The site considered here, on peptidyl-tRNA hydrolase, asks a binder to satisfy several kinds of chemistry at once. Acidic and basic side chains lie close together on its helices, glycine-containing loops expose bare backbone, and nonpolar groups line a neighbouring strand and helix.

The target sequence is: MSTKQAVVVRTDLGMGTGKLAAQVAHASLSAYEDTGAKTRRAWKGEGQTKVVLKAAGESQVFELADRAGREGLPHAVIRDAGRTQLDSGTVTTLAVGPGEESTVDKVTGDLSLY

The starting antibody Fv is: VH: QVQLVQSGAEVKKPGASVKVSCKASGYTFTDYNINWVRQAPGQGLEWMGWIVDPYEPPNYAQKVQGRVTMTADTSTSTAYMDLRSLRSDDTAVYYCARNELPENSYYYIGMAVWGQGTTVTVSS VL: DIVMTQTPLSLSVTPGQPASISCKSSQSLDPPYRPTKLYWYLQKPGQPPQLLIYEVSKRFSGVPDRFSGSGSGTDFTLKISRVEAEDVGIYYCMQNLNNLPTFGQGTKVEIK

Here is the predicted structure of the unmutated complex.
Amino acid sequence: MSTKQAVVVRTDLGMGTGKLAAQVAHASLSAYEDTGAKTRRAWKGEGQTKVVLKAAGESQVFELADRAGREGLPHAVIRDAGRTQLDSGTVTTLAVGPGEESTVDKVTGDLSLY
Amino acid sequence: QVQLVQSGAEVKKPGASVKVSCKASGYTFTDYNINWVRQAPGQGLEWMGWIVDPYEPPNYAQKVQGRVTMTADTSTSTAYMDLRSLRSDDTAVYYCARNELPENSYYYIGMAVWGQGTTVTVSS
Amino acid sequence: DIVMTQTPLSLSVTPGQPASISCKSSQSLDPPYRPTKLYWYLQKPGQPPQLLIYEVSKRFSGVPDRFSGSGSGTDFTLKISRVEAEDVGIYYCMQNLNNLPTFGQGTKVEIK
């Protein structure tokens, strides 16, 4: 079984590199925490493969999250806490998966790499 | 056919330990988590912790952190909950429970399969 | 820990009449575009709990459609459209927002 997780970041926010890295990490962990034992084991055994992808804005993030839910994939939308350059509650990132690569690709396969 | 069968009732004195077992059958044991939930007499439900993967650290509720060890033996499909330094307020029915993973889903939806419960009485 | 507060704590219902149980969380359970981890369980007399509702409003397999869940943010409701004798027991809400589940204190439902 080939597994991956896709982390989608909003490129319209102008996040600094450190903030973006922290938001990606938060999203990845949050989605993993819901993931079933079989998928966790497979993904970890395959090196926790991740791809980081671009979204143009908040509405695209919400559309992708809905699609992830329909595909039965763990997912997490991350909102900024408002401690830095973004307003509190700003949607920044979405993690989709981990899950089978083909299933994750149904949700995020059209997106460009970051 | 999915079933969780727990060990029998225990009577303990304060300061002792108890180890409750939960034997799983009817499914691939390592594909699902096991939660432990207790219920003191006449009280509500209290989640104690879970083990998601036998090779990952368990996650424990704050209230029992430091006194509980949750383990799994994959060769016998059996989960264990070891509670140490027992107090009278640890008197409860202890349940094991498995989260459900719908057929076309990669994530858990709730505790759908429960053991019959194990009564642990702590009294001097 | 997120505190879950149920009201009422006890409810006496004439068979065939509706029942409504409120569950309030000490903090918001919402992210709007991922499953809200709010669950309802029923514990019938002498039995382990059974899962009724997950993700606020989704009925678990085999749960009759007279059970419905709703809500968002901090306020959630379980409704039973027509209470039957088999619905007697204690109802618990549960949240799992941060992988540290907590239950409400329970609502006992009885038939008058």
């Amino acid at each position: 079984m080939s597994t991956k997780q896709a982390v989608v970041v909003r490129t319209d926010l102008g996040m600094g590199t450190g903030k973006l890295a922290a938001q990606v990490a938060h999203a990845s962990l949050s989605a993993y925490e819901d993931t079933g034992a079989k998928t966790r084991r497979a993904w970890k055994g395959e090196g926790q493969t991740k791809v980081v992808l671009k979204a143009a804005g908040e509405s695209q993030v919400f559309e992708l999250a809905d699609r992830a839910g329909r595909e039965g994939l763990p997912h997490a939308v991350i909102r900024d806490a408002g401690r830095t350059q973004l307003d509190s509650g700003t949607v920044t990132t979405l993690a989709v998966g981990p899950g089978e690569e083909s299933t994750v690709d149904k949700v995020t396969g059209d997106l460009s790499l970051y | 056919q999915v079933q969780l069968v727990q060990s029998g009732a225990e009577v303990k004195k304060p300061g002792a330990s108890v180890k409750v077992s939960c034997k799983a059958s009817g499914y691939t044991f390592t594909d699902y988590n096991i939660n432990w939930v207790r219920q003191a007499p006449g009280q509500g439900l209290e989640w104690m912790g879970w083990i998601v993967d036998p090779y990952e650290p368990p996650n424990y509720a704050q209230k029992v952190q430091g006194r509980v060890t949750m383990t799994a033996d994959t060769s016998t499909s059996t989960a264990y909950m070891d509670l140490r330094s027992l107090r009278s307020d640890d008197t409860a029915v202890y349940y094991c429970a498995r989260n459900e993973l719908p057929e076309n889903s990669y994530y858990y939806i709730g505790m759908a399969v429960w053991g019959q419960g194990t009564t642990v009485t702590v009294s001097s | 820990d997120i505190v879950m507060t149920q009201t009422p704590l006890s409810l006496s219902v004439t068979p065939g009449q509706p029942a409504s149980i409120s569950c309030k969380s000490s903090q918001s359970l919402d992210p709007p575009y991922r499953p809200t981890k709010l669950y309802w369980y029923l514990q019938k007399p002498g039995q382990p709990p059974q899962l009724l509702i997950y993700e606020v409003s989704k009925r678990f397999s085999g749960v009759p459609d007279r059970f419905s869940g709703s809500g968002s943010g901090t306020d959630f409701t379980l409704k039973i459209s027509r209470v039957e004798a088999e619905d007697v027991g204690i109802y618990y809400c549960m949240q799992n927002l941060n992988n540290l589940p907590t239950f409400g204190q329970g609502t006992k439902v009885e038939i008058k």

All structures are modelled, and every statement about binding is a prediction drawn from the modelled interface, not a measurement. Heavy- and light-chain residues carry the prefixes H: and L:, target residues carry none, and numbering is sequential along each chain rather than by an antibody scheme.

At the start, H:Asp31 and H:Glu56 pair with the basic patch of Arg40, Arg41 and Lys44. CDR-H3 lays H:Tyr106, H:Tyr107 and H:Tyr108 across the loops around Gly36 and Gly72, while CDR-L1 reaches Phe62, His75 and Asp34.

The first design combines H:Val52 to Gln, L:Arg34 to Met and L:Pro35 to Arg, and is predicted to improve binding. In CDR-H2, valine only rests against Ala37 and Arg40, whereas glutamine keeps the Arg40 contact and hydrogen-bonds to the Glu33 backbone. In CDR-L1, methionine shifts the packing from His75 and Ala76 to the nonpolar pair Ala76 and Val77. The new arginine, where proline lay against His75, forms a salt bridge with Asp34. H:Asp53 also gains contact with Ala37 and pairs with Arg41. The credit cannot be divided here, but all three replacements are carried forward in the best design so far.

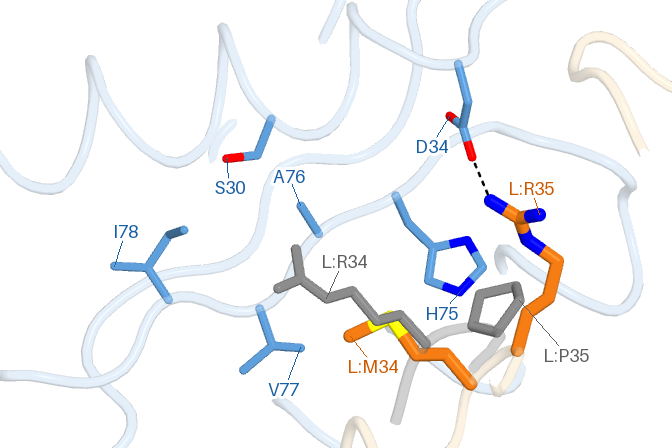
L:Arg34 to Met and L:Pro35 to Arg near Asp34, His75 and Val77, with old side chains gray, new ones orange and target residues blue. In every panel, a dashed line is a polar contact in that particular model; the description keeps to bonds found in a majority of the models.

Replacing H:Tyr32 with Ile, H:Ser105 with Trp and H:Tyr106 with Thr has a strongly negative predicted effect. Threonine keeps the backbone hydrogen bonds to Gly36 and Gly72 but gives up the ring's reach across Leu73, Pro74, Gly99, Glu100 and Thr103. Tryptophan sits more closely on Gly72 than serine does, isoleucine only grazes Ala37 as tyrosine does, and H:Leu101 leaves Gly36. No single replacement can be blamed, and none is kept.

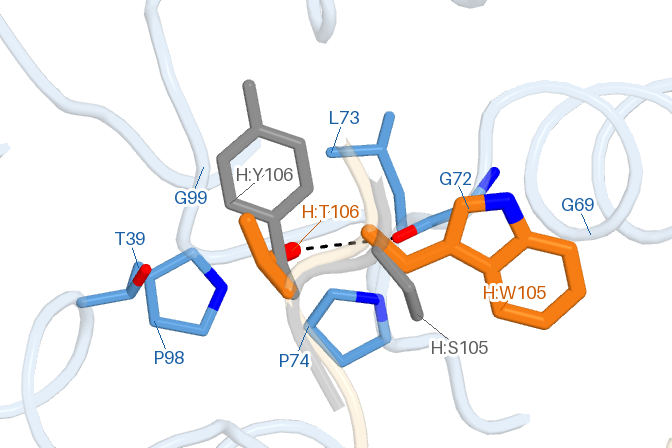
H:Tyr106 to Thr and H:Ser105 to Trp near Thr39, Gly72, Leu73 and Pro74.

H:Gln52 to Ala, made alone, is expected to hurt binding. A methyl group cannot hydrogen-bond to the Glu33 backbone and scarcely reaches Arg40. Although H:Tyr106 gains a bond to Glu100, the result suggests that glutamine's length and amide are useful, and it stays.

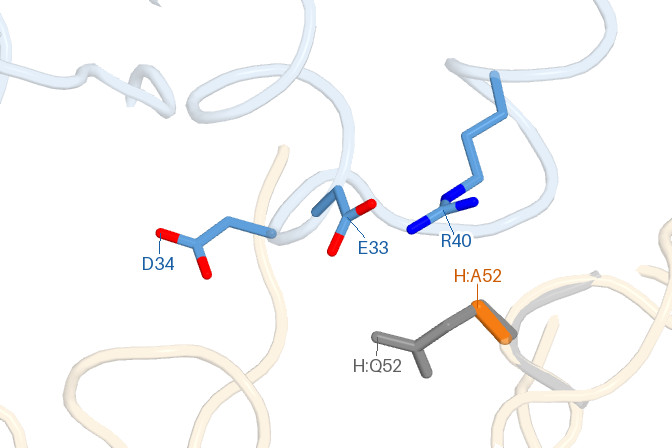
H:Gln52 to Ala beside Glu33, Asp34 and Arg40.

Together, H:Tyr55 to Asn, H:Tyr108 to Asp and L:Met34 to Lys are predicted to impair binding. Asparagine loses the ring's contact with Arg41. Aspartate loses the packing on Thr35 and Gly36 and the hydrogen bonds to the Asp34 and Ala37 backbones, perhaps partly because its charge is unwelcome near Asp34. Lysine abandons Ala76 and Val77 and merely brushes His75. Any of these losses may contribute, and the design is set aside.

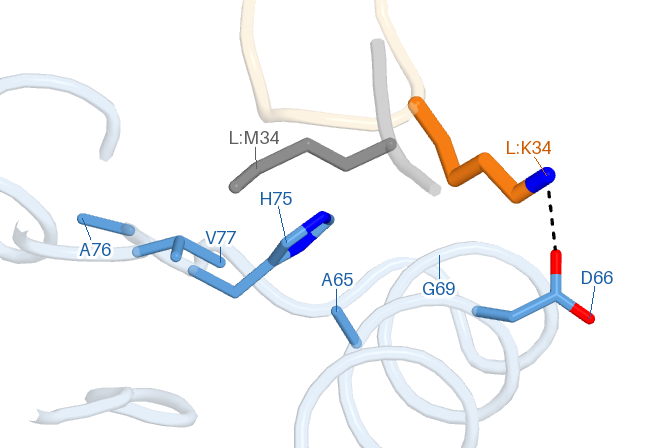
L:Met34 to Lys near His75, Ala76 and Val77.

With H:Asn104 to Glu, H:Tyr106 to Phe and L:Lys37 to Val, predicted binding is essentially unchanged. Phenylalanine keeps the backbone bonds and most of the packing, but has no hydroxyl for Thr103. Valine gives up lysine's salt bridge to Asp34, and position 104 stays at the fringe of Glu71 and Gly72. Unless the effects cancel, neither the hydroxyl nor this salt bridge appears essential. The best design so far stands.

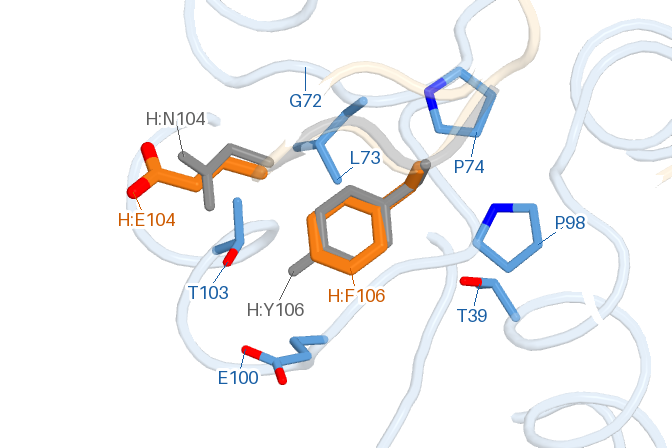
H:Tyr106 to Phe and H:Asn104 to Glu near Gly72, Leu73, Pro74 and Thr103.

The combination of H:Asp31 to Gln, H:Pro54 to Arg and H:Tyr106 to Gln is expected to hurt greatly. The original residues respectively lie against Lys38, skim Ala37 and cover the loop after Gly72, but the variant cannot be placed reliably enough to compare contacts. Removing an acid and adding an arginine near a basic patch is one possible cause. The design is dropped.

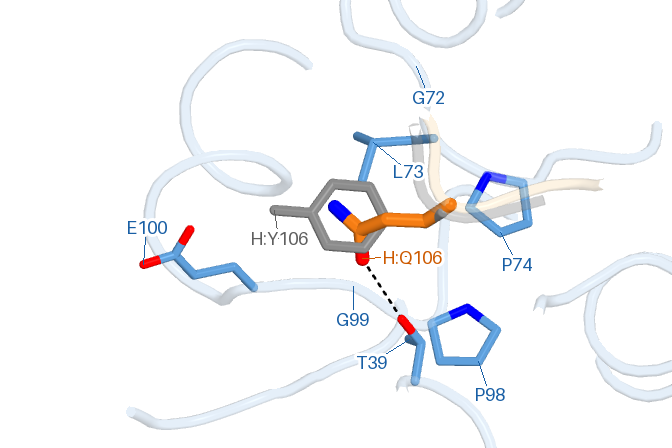
H:Tyr106 to Gln near Thr39, Gly72 and Pro74.

For H:Tyr32 to Pro, the predicted effect is also strongly negative. This CDR-H1 tyrosine makes only glancing contact with Ala37, yet the variant has no dependable bound position. The ring may support the binder's own loops, and proline may further distort the backbone.

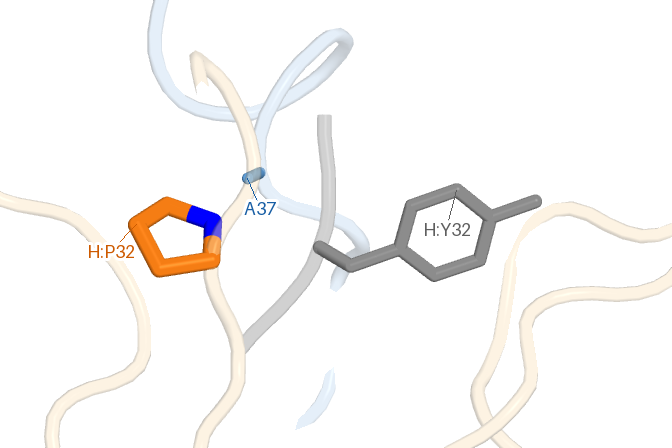
H:Tyr32 to Pro near Ala37, with the variant laid onto the earlier design's pose.

A design carrying H:Tyr106 to Gly, H:Tyr107 to Arg and L:Tyr33 to Asp is predicted to impair binding. Glycine retains only the backbone bond to Gly36. Arginine still lies on Leu73 and Pro74 but no longer on Asp34 and Gly72, and aspartate is a poor substitute for a ring against Phe62. L:Arg35 also loses its salt bridge. New contacts elsewhere apparently fail to compensate, and the tyrosines stay.

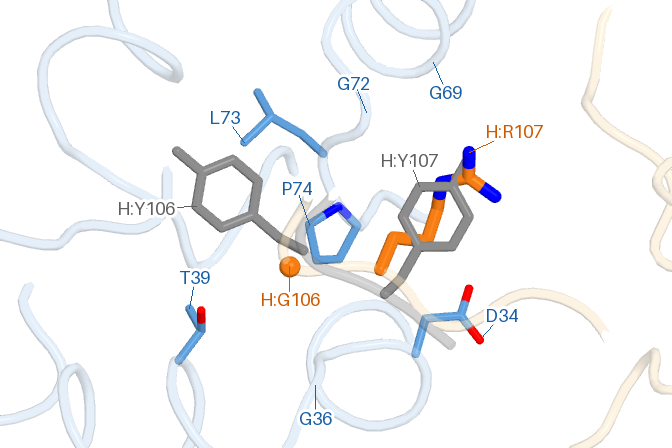
H:Tyr106 to Gly and H:Tyr107 to Arg near Asp34, Gly36, Gly72 and Pro74.

H:Tyr32 to Asp is expected to hurt binding severely. The marginal contact with Ala37 persists, but H:Tyr108 loses its backbone bond to Asp34 and its packing on Thr35, while H:Gln52 finds new hydrogen bonds. The damage seems indirect, passed on through neighbouring loops.

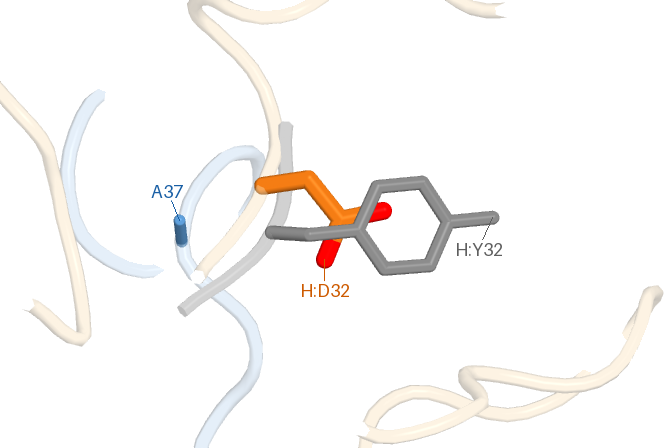
H:Tyr32 to Asp near Ala37.

A large predicted loss likewise follows H:Tyr32 to Gly. Again little changes at Ala37 for this residue, but H:Asp53 parts from Ala37 and Arg41, and H:Tyr108 from Thr35. Since proline, aspartate and glycine all fare badly, the common cause is probably the missing tyrosine side chain, which is retained.

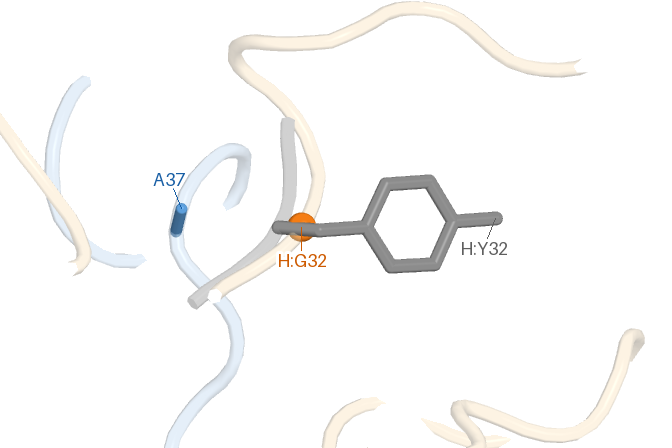
H:Tyr32 to Gly near Ala37.

H:Tyr106 to Gln, now by itself, is predicted to improve binding. Glutamine gives up much of the ring's packing and its bond to Thr103, but keeps the backbone bonds to Gly36 and Gly72, touches Pro74 and hydrogen-bonds to Thr39. A well-placed amide may thus be worth more here than broad coverage. The earlier loss involving this replacement therefore points to H:Asp31 to Gln, H:Pro54 to Arg or the combination. This becomes the best design so far.

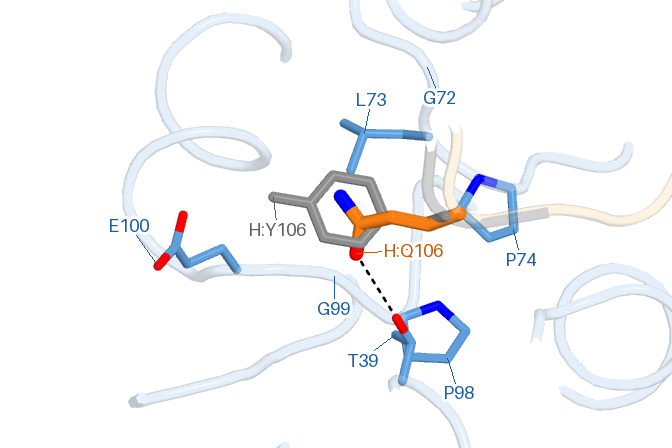
H:Tyr106 to Gln near Thr39, Gly72, Leu73 and Pro74.

On that background, H:Asn104 to Tyr is expected to hurt considerably. Both residues barely reach Glu71 and Gly72, so the contacts do not explain the result. A bulky ring may disturb the shape of CDR-H3, and asparagine stays.

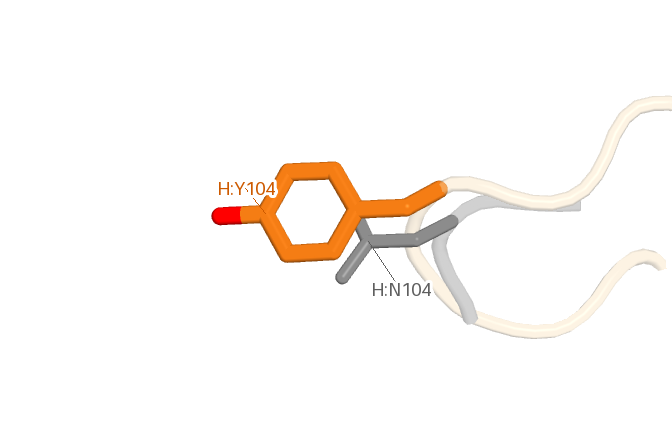
H:Asn104 to Tyr, with no target residue close enough to be drawn.

When H:Ser105 to His, H:Tyr108 to Ser and L:Asn98 to Ile are combined, the predicted effect is strongly negative. Histidine settles against Gly72, and CDR-L3 position 98 has no stable contact before or after. Serine loses tyrosine's whole hold on Asp34 through Ala37, and H:Gln52, H:Asp53 and H:Leu101 lose contacts too. The missing ring is a likely contributor, though it is not tested alone, and nothing is kept.

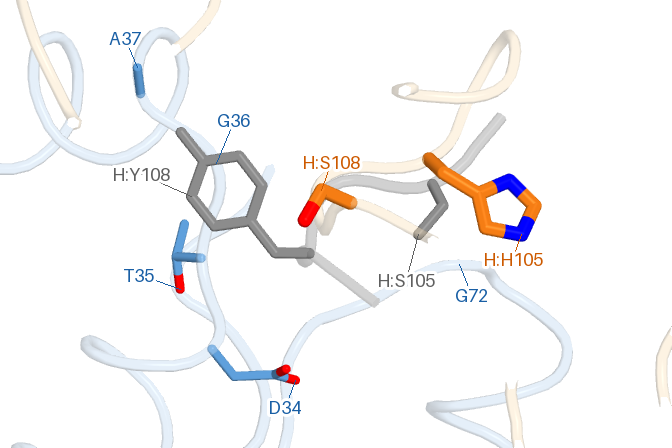
H:Tyr108 to Ser and H:Ser105 to His near Asp34, Gly36, Ala37 and Gly72.

H:Leu101 to Ser is predicted to impair binding sharply. Leucine packs against Gly36, which the short, polar serine does not reach, and H:Tyr108 loses its backbone bond to Asp34. The leucine probably both covers the glycine and steadies CDR-H3, and it stays.

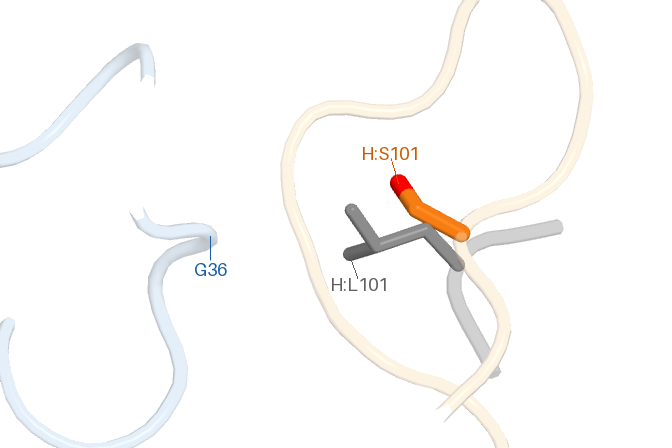
H:Leu101 to Ser beside Gly36.

The best design overall differs from the start by H:Val52 to Gln, H:Tyr106 to Gln, L:Arg34 to Met and L:Pro35 to Arg. Its predicted binding is much better, and its interface is modelled with moderate confidence.

Its sequence is: VH: QVQLVQSGAEVKKPGASVKVSCKASGYTFTDYNINWVRQAPGQGLEWMGWIQDPYEPPNYAQKVQGRVTMTADTSTSTAYMDLRSLRSDDTAVYYCARNELPENSQYYIGMAVWGQGTTVTVSS VL: DIVMTQTPLSLSVTPGQPASISCKSSQSLDPPYMRTKLYWYLQKPGQPPQLLIYEVSKRFSGVPDRFSGSGSGTDFTLKISRVEAEDVGIYYCMQNLNNLPTFGQGTKVEIK

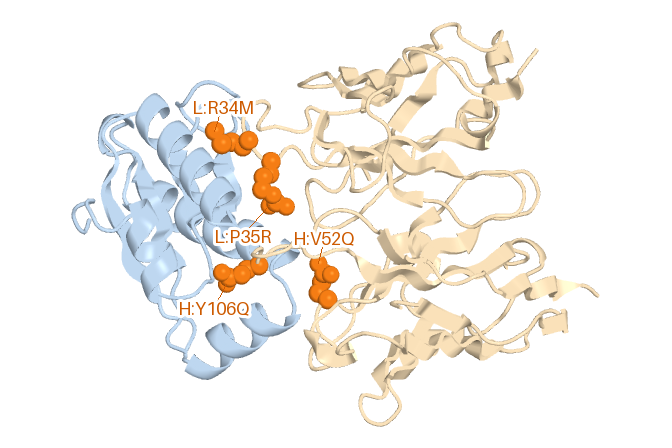
The final complex, with the target pale blue, the binder pale orange and side chains that differ from the start as orange spheres.

Against this target, the predictions favor a CDR-H3 that hydrogen-bonds to the backbone at Asp34, Gly36 and Gly72, with large side chains at H:Leu101 and H:Tyr108 covering Gly36. They favor glutamine at H:52 and H:106, reaching the Glu33 backbone and Thr39, and keeping H:Tyr32 despite its slight contact. With less direct evidence, they favor acids at H:31, H:53 and H:56 facing the basic patch, rings at H:55, H:107 and L:33, methionine at L:34 against Val77, and arginine at L:35 opposite Asp34. They disfavor shrinking H:32, H:52, H:101 or H:108, placing tyrosine at H:104, and, more tentatively, adding positive charge near the basic patch.